Minibinder design against a Vibrio ProQ/FINO family protein

The binder covered a mostly helical surface of a ProQ/FINO family protein from Vibrio, where leucines and alanine lay among positively charged arginines and lysines. All structures and outcomes here were predictions of the interface, untested by experiment.

Target sequence: MSKTMKNKVTNVSNSEKSDGKYLLKEQDVITNSKRERIKAAVQTLRSLFTKLPLEVGTGKEVREILRSHGHSHRDSSNAIYRFTSSKAYLLAIINGTVRYNPDGTPGSKITKQHRNEALLRLKKLRTKTGSKNSSK

Starting binder, 93 residues: SYFRRLRRAIREAERDPELREVAYKMYYAYNALRSGRATSSEAAQAIIAAIEFAEDNGGDSPTADEAIDLLIAIYLELLASGGSSSDFFLFDD

Folding the sequences together gives this model.
């Protein structure tokens, strides 16, 4: 249930036993709603900031831009964290040459230290997830 | 090998209508890697674009997650082997 509930709520039939198949608990519904809000904010980030990685120190400016698009302060902060920690973002650091300001103009050069850090983080993410679906 | 597993995962993703566009983006990256014609910069850009698209559009699909991890594994092997290119800037200071 990590993704939102499927849109097929209307596919319920009368023959289903109701007492053994409770809907998600209220906490699970709240958690799914939070996940959906943060995911929407990440999508806003991806549509607005296509030149990556972003310049160091621009997090506050990026957050205010997200808030102007209707996202709460906390959802914006969580979305920025997820966006900058994503595998694609880490690869953009490793592969790139410069960071970009939120307006798309080039900023500072990506340091060797930042590239090395991104590489190490990416390696950790890969080893944790690389074997779950195939045992080969 | 990673390439064989990646091709299989992409084919499985292609069978799911919700993942078909993700699969096409991943085929582009896969072909760039297999052909040997793309520069390492072009291959890296193709990989990054495919992963970004899959992260946004793959849902919680284990098939999409596996393909992402396999693309990363291939990229890291290219980087470790000297990669054919100085475009992997960790070695070009």

At the start, the binder's helix 3 lay against target A88, L91 and N95 and formed salt bridges with R46. Its helix 4 ran across target K87, L91, I94, L119, L122 and R126. Each candidate was built on and compared with the working design, the best so far. All changes were to binder residues.

1. E52→Y replaced a helix 3 glutamate that had a salt bridge with target R46. This was expected to help greatly, and it became the working design. The tyrosine packed against both R46 and target A88, while binder S40 gained a hydrogen bond to N95 and I47 reached target L91. A few other contacts were lost. The ring probably suited a spot that was both cationic and nonpolar, with binder E55 and D56 still balancing the arginine's charge.

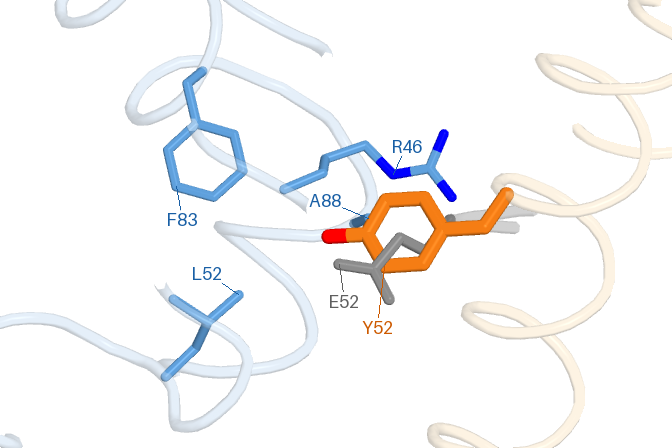
E52→Y near target R46, L52, F83 and A88, with the old side chain gray, the new one orange and target residues blue. The close-ups each come from a single predicted structure, whose polar contacts are dashed; the text goes by what most predictions agree on, which may be fewer bonds.

2. I47→Y/I48→Y/F89→K changed two helix 3 isoleucines, both on target L91 and the second also on A88, plus a loop residue without stable contact. The set was expected to hurt badly. No reliable complex emerged, possibly because two rings crowded a closely packed patch.

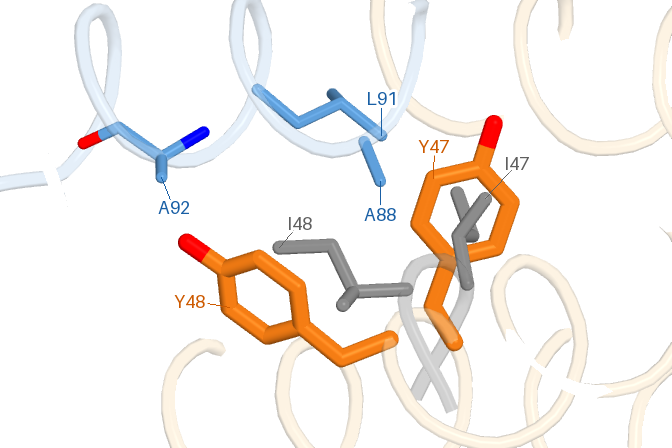
I47→Y and I48→Y overlaid on the earlier pose, near target A88, L91 and A92.

3. A73→Y/Y75→T/D92→F altered two helix 4 positions and a loop residue. A73 had touched target R126, Y75 had packed on L91 and hydrogen-bonded to N95, and D92 had grazed K112. Together they were expected to hurt greatly, and the binder could not be placed with confidence. Threonine may have been too short to reach N95, though any of the three could have been responsible.

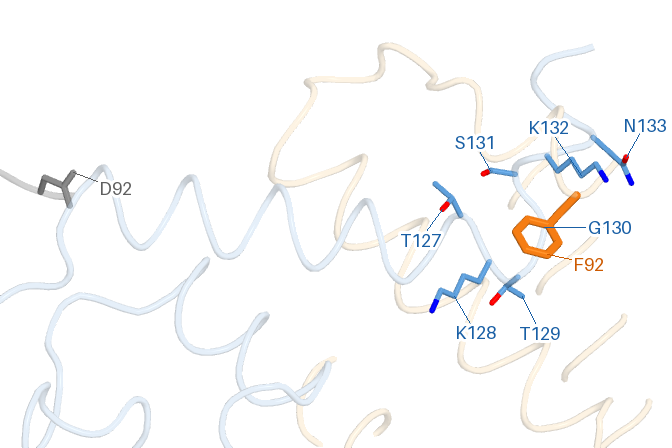
D92→F overlaid on the earlier pose, near target T127 through N133.

4. I47→R/L76→V replaced the helix 3 contact with target L91 and a helix 4 contact with L119 and K123. The pair was expected to hurt severely, leaving no dependable pose. Arginine brought positive charge toward an already basic surface, and valine has less reach and a weaker helix preference than leucine, so either was a plausible cause.

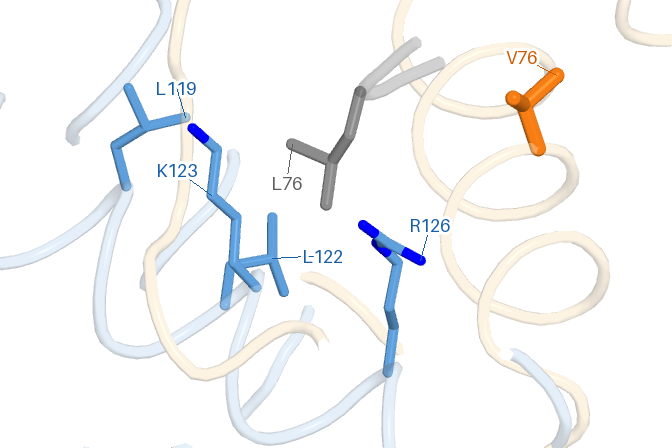
L76→V overlaid on the earlier pose, near target L119, L122, K123 and R126.

5. I51→V removed one methyl group from a helix 3 residue resting on target K87 and A88. It was expected to hurt a great deal. Valine touched both and added target L91, but the binder shifted, losing the contacts of S40 with N95, I47 with L91 and I48 with A88. Isoleucine's extra bulk may have set the seating of the whole helix.

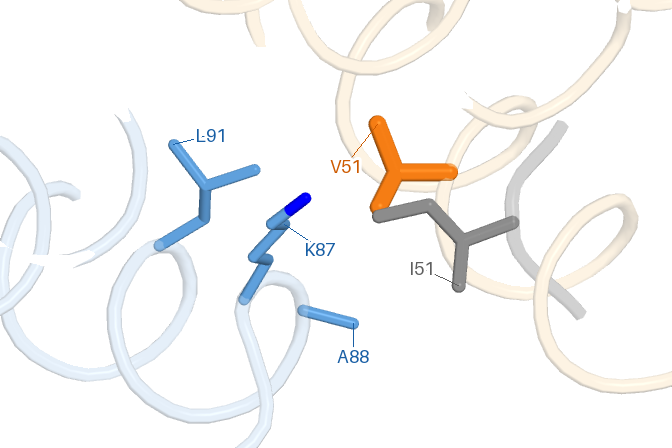
I51→V beside target K87, A88 and L91.

6. I48→K/I51→W/L79→I changed the helix 3 isoleucines covering target K87, A88 and L91, and a helix 4 leucine that brushed I94. This combination was expected to hurt heavily. No trustworthy pose was found, perhaps because a charge and a very large ring fitted poorly in the nonpolar center.

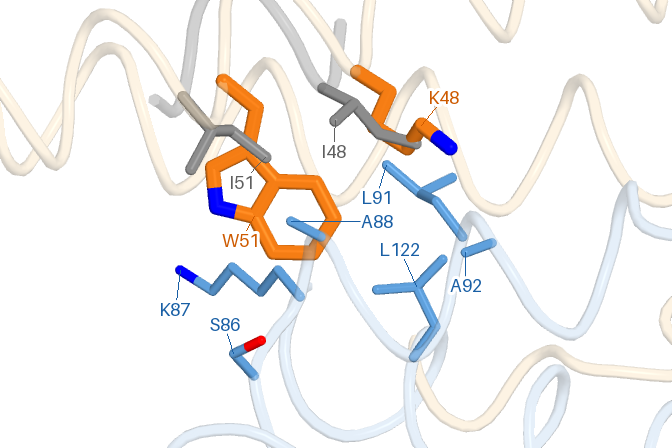
I48→K and I51→W overlaid on the earlier pose, near target K87, A88, L91 and A92.

7. Y2→F/F89→Y swapped aromatics in helix 1 and the terminal loop, neither in steady contact with the target. The swap was expected to hurt. The pose moved, but neither new residue found a partner, so the contacts offered no explanation.

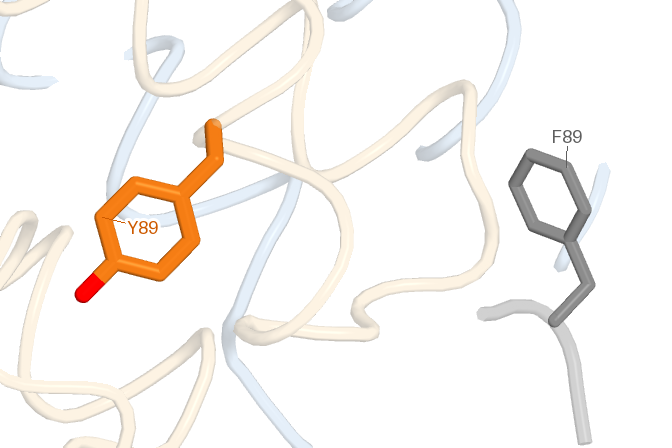
F89→Y with the old binder overlaid on the new pose and no target residue close enough to draw.

8. Y75→Q replaced the helix 4 tyrosine that packed on target L91 and hydrogen-bonded to N95. On this working design it was expected to hurt sharply. The complex could not be modelled confidently, and losing the ring's packing may have mattered in this setting.

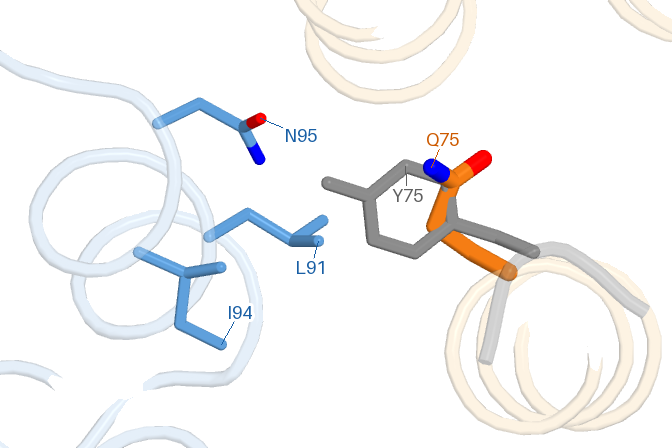
Y75→Q overlaid on the earlier pose, near target L91, I94 and N95.

9. S40→D put an acid in place of the helix 3 serine hydrogen-bonded to target N95. The change was expected to hurt. Aspartate only grazed N95, and binder S41 took over the bond in a shifted pose. A small neutral hydroxyl seemed to suit the spot better.

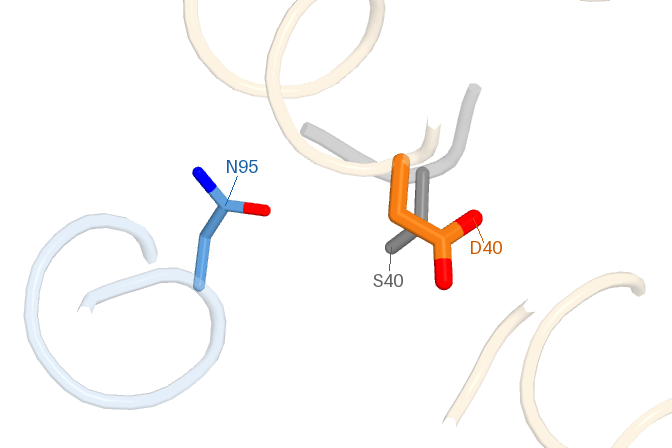
S40→D beside target N95.

10. I51→V/I72→K changed two isoleucines on target K87, the first also touching A88 and the second, in helix 4, touching L122. They were expected to hurt greatly, and no reliable pose remained. Valine had already fared poorly alone, so any added repulsion between the new lysine and K87 was conjecture.

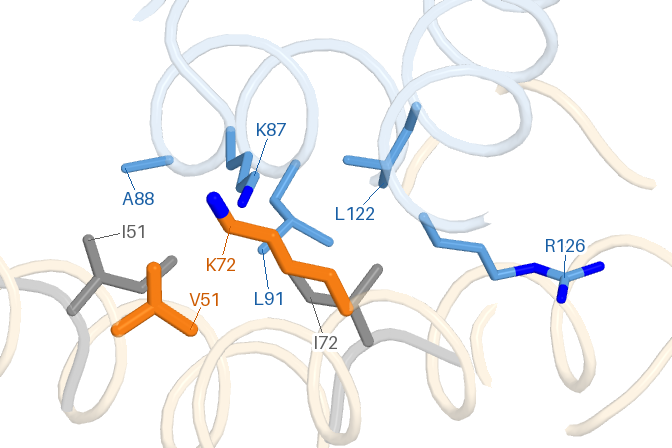
I51→V and I72→K overlaid on the earlier pose, near target K87, A88, L91, L122 and R126.

11. Y2→K/Y75→Q/F89→L combined two positions lacking stable contacts with replacement of the tyrosine on target L91 and N95. The set was expected to help, and all three changes entered the working design. Q75 kept the hydrogen bond to N95 without the L91 packing, while K2 and L89 made no steady contact. Since Y75→Q alone had fared badly, its effect apparently depended on one or both companions, in a way the contacts did not reveal.

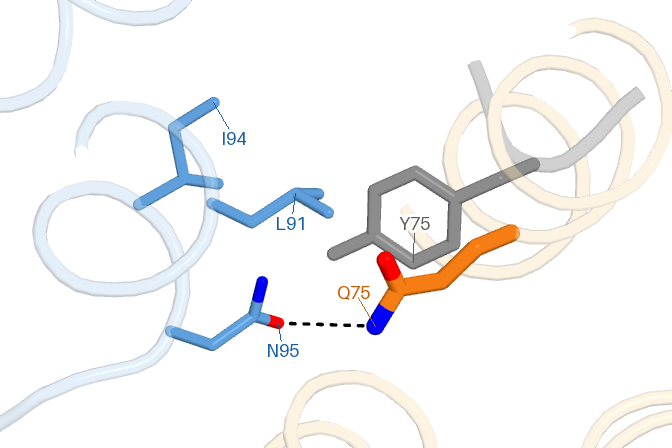
Y75→Q beside target L91, I94 and N95.

12. A54→G/E55→N/D60→L changed the helix 3 glutamate paired with target R46 and two residues without steady contacts. A large loss was predicted: the set was expected to hurt, and it gave no credible pose. Asparagine could not preserve the salt bridge, and glycine may have loosened the helix.

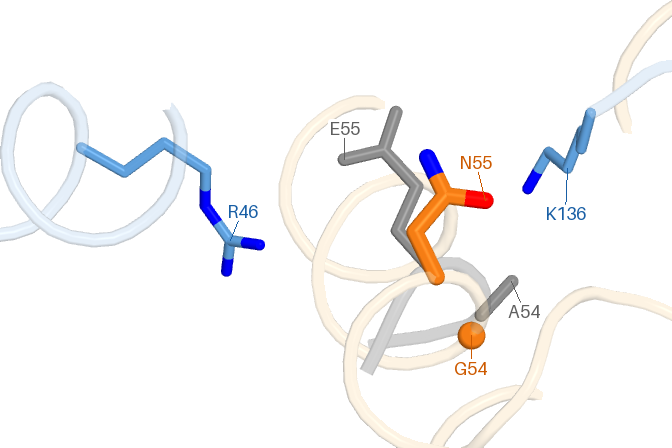
A54→G and E55→N overlaid on the earlier pose, near target R46 and K136.

13. S40→H/I48→Y replaced the serine bonded to target N95 and the isoleucine now spanning A88, L91 and A92. These were expected to hurt badly. The binder's placement became uncertain, possibly because both larger side chains held helix 3 off the surface.

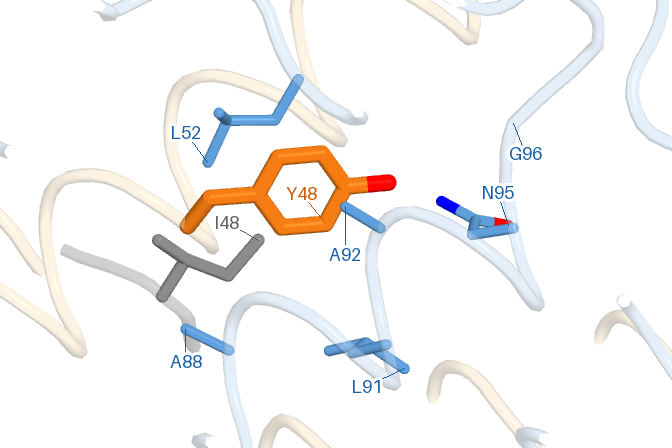
I48→Y near target A88, L91, A92 and N95.

14. S40→Y/I48→M/F91→Q changed the same two positions and a loop phenylalanine lying on target R115. The trio was expected to hurt severely, with no reliable complex. Methionine kept the nonpolar character but not isoleucine's shape, although the other changes could equally have explained the loss.

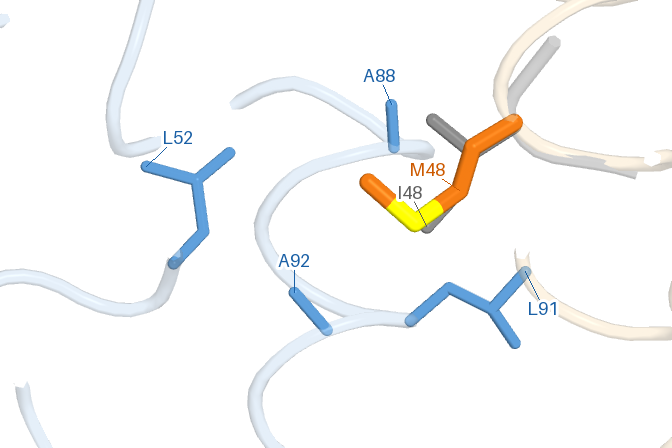
I48→M near target L52, A88, L91 and A92.

15. I48→L/A73→S exchanged the isoleucine on target A88, L91 and A92 for its isomer and altered a helix 4 alanine that skimmed R126. The pair was expected to hurt greatly, and no pose could be trusted. Such mild substitutions suggested that branching at position 48 mattered, though the serine's part was not separated.

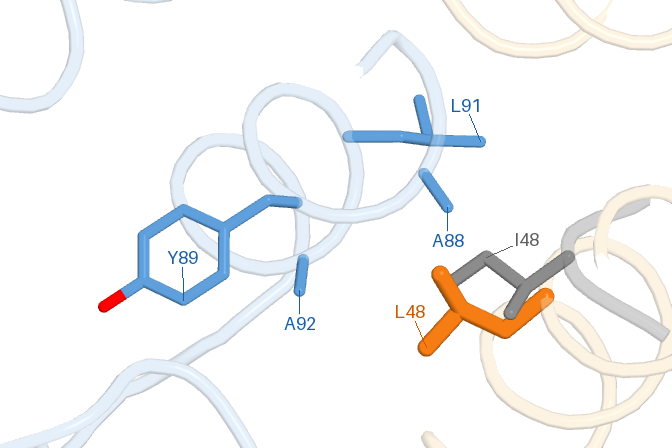
I48→L near target A88, Y89, L91 and A92.

16. A9→L/L90→R changed residues in helix 1 and the terminal loop, neither with a lasting target contact. This was expected to help, and both were carried into the working design. Neither new side chain engaged the target steadily, but binder L76 gained packing on I94 and S40 lost its bond to N95. The benefit was probably indirect, perhaps through the binder's own fold.

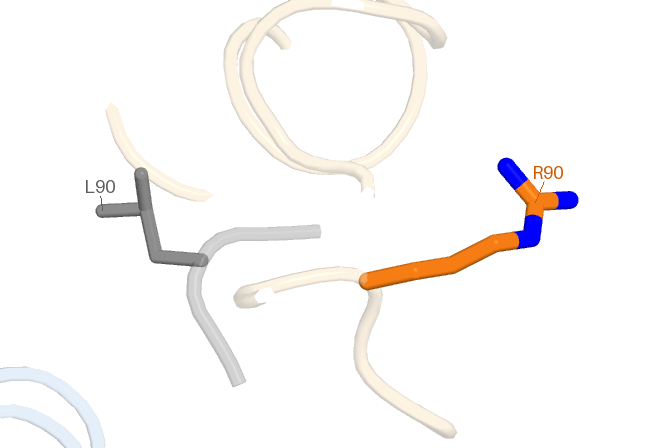
L90→R with the old binder overlaid on the new pose and no target residue close enough to draw.

17. I51→V/Q75→L/F91→E changed the isoleucine on target K87 and A88, the glutamine bonded to N95 and the loop phenylalanine, now on L119. The combination was expected to hurt heavily. V51 kept only A88, L75 barely reached target L91, and E91 just brushed R115. All three sites had weaker contacts, which probably outweighed a new one between binder D69 and R126.

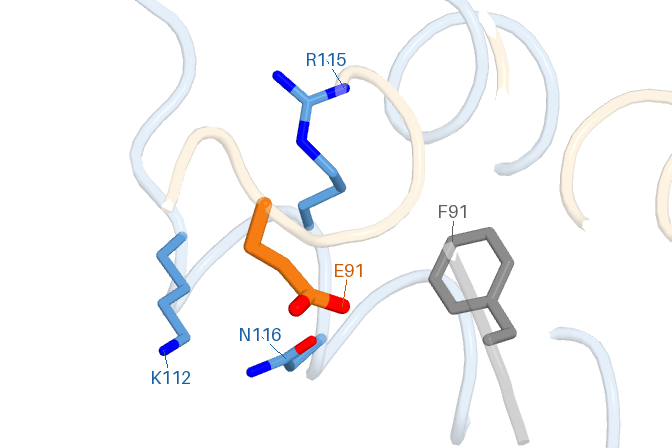
F91→E with the old binder overlaid on the new pose, near target K112, R115 and N116.

18. Y52→K replaced the helix 3 tyrosine packed on target R46 and A88. It was expected to hurt a great deal. The binder shifted, and lysine only grazed target T50, L52 and A88. It lacked the ring's broad face and was probably repelled by R46.

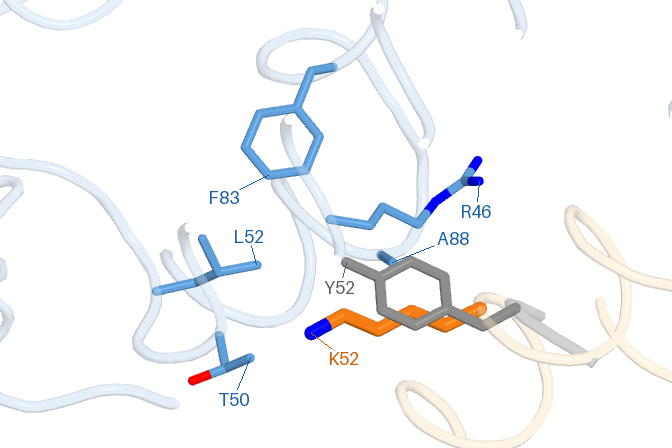
Y52→K near target R46, T50, L52, F83 and A88.

The best design overall was candidate 16, carrying Y2→K/A9→L/E52→Y/Y75→Q/F89→L/L90→R. Its predicted interface was confident and ranked far above the starting one.

Final binder: SKFRRLRRLIREAERDPELREVAYKMYYAYNALRSGRATSSEAAQAIIAAIYFAEDNGGDSPTADEAIDLLIAIQLELLASGGSSSDFLRFDD

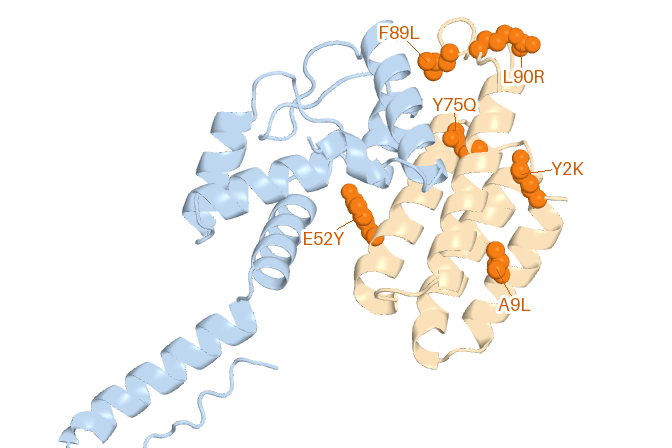
The final complex, with the target pale blue, the binder pale orange and side chains differing from the start shown as orange spheres.

The predictions favored a closely fitted nonpolar center, with binder I47, I48 and I51 covering target K87, A88, L91 and A92. Beside it, I72 and L76 lay along target I94, L119, L122 and R126. The clearest single-change evidence was for isoleucine over valine at 51, and tyrosine over glutamate or lysine at 52. Position 48 was only varied alongside others, but every such candidate fared far worse.

Around that center, the best model paired binder E55 and D56 with target R46, and D69 with K87. Position 75 supplied a hydrogen bond to N95, with glutamine favored only alongside the changes at 2 and 89. In the binder's terminal loop, F88, L89 and F91 rested on target K112, R115 and L119. The predictions argued against resizing the central isoleucines, putting positive charge into the contact face, or replacing S40 with an acid, and they suggested that positions away from the interface could matter too.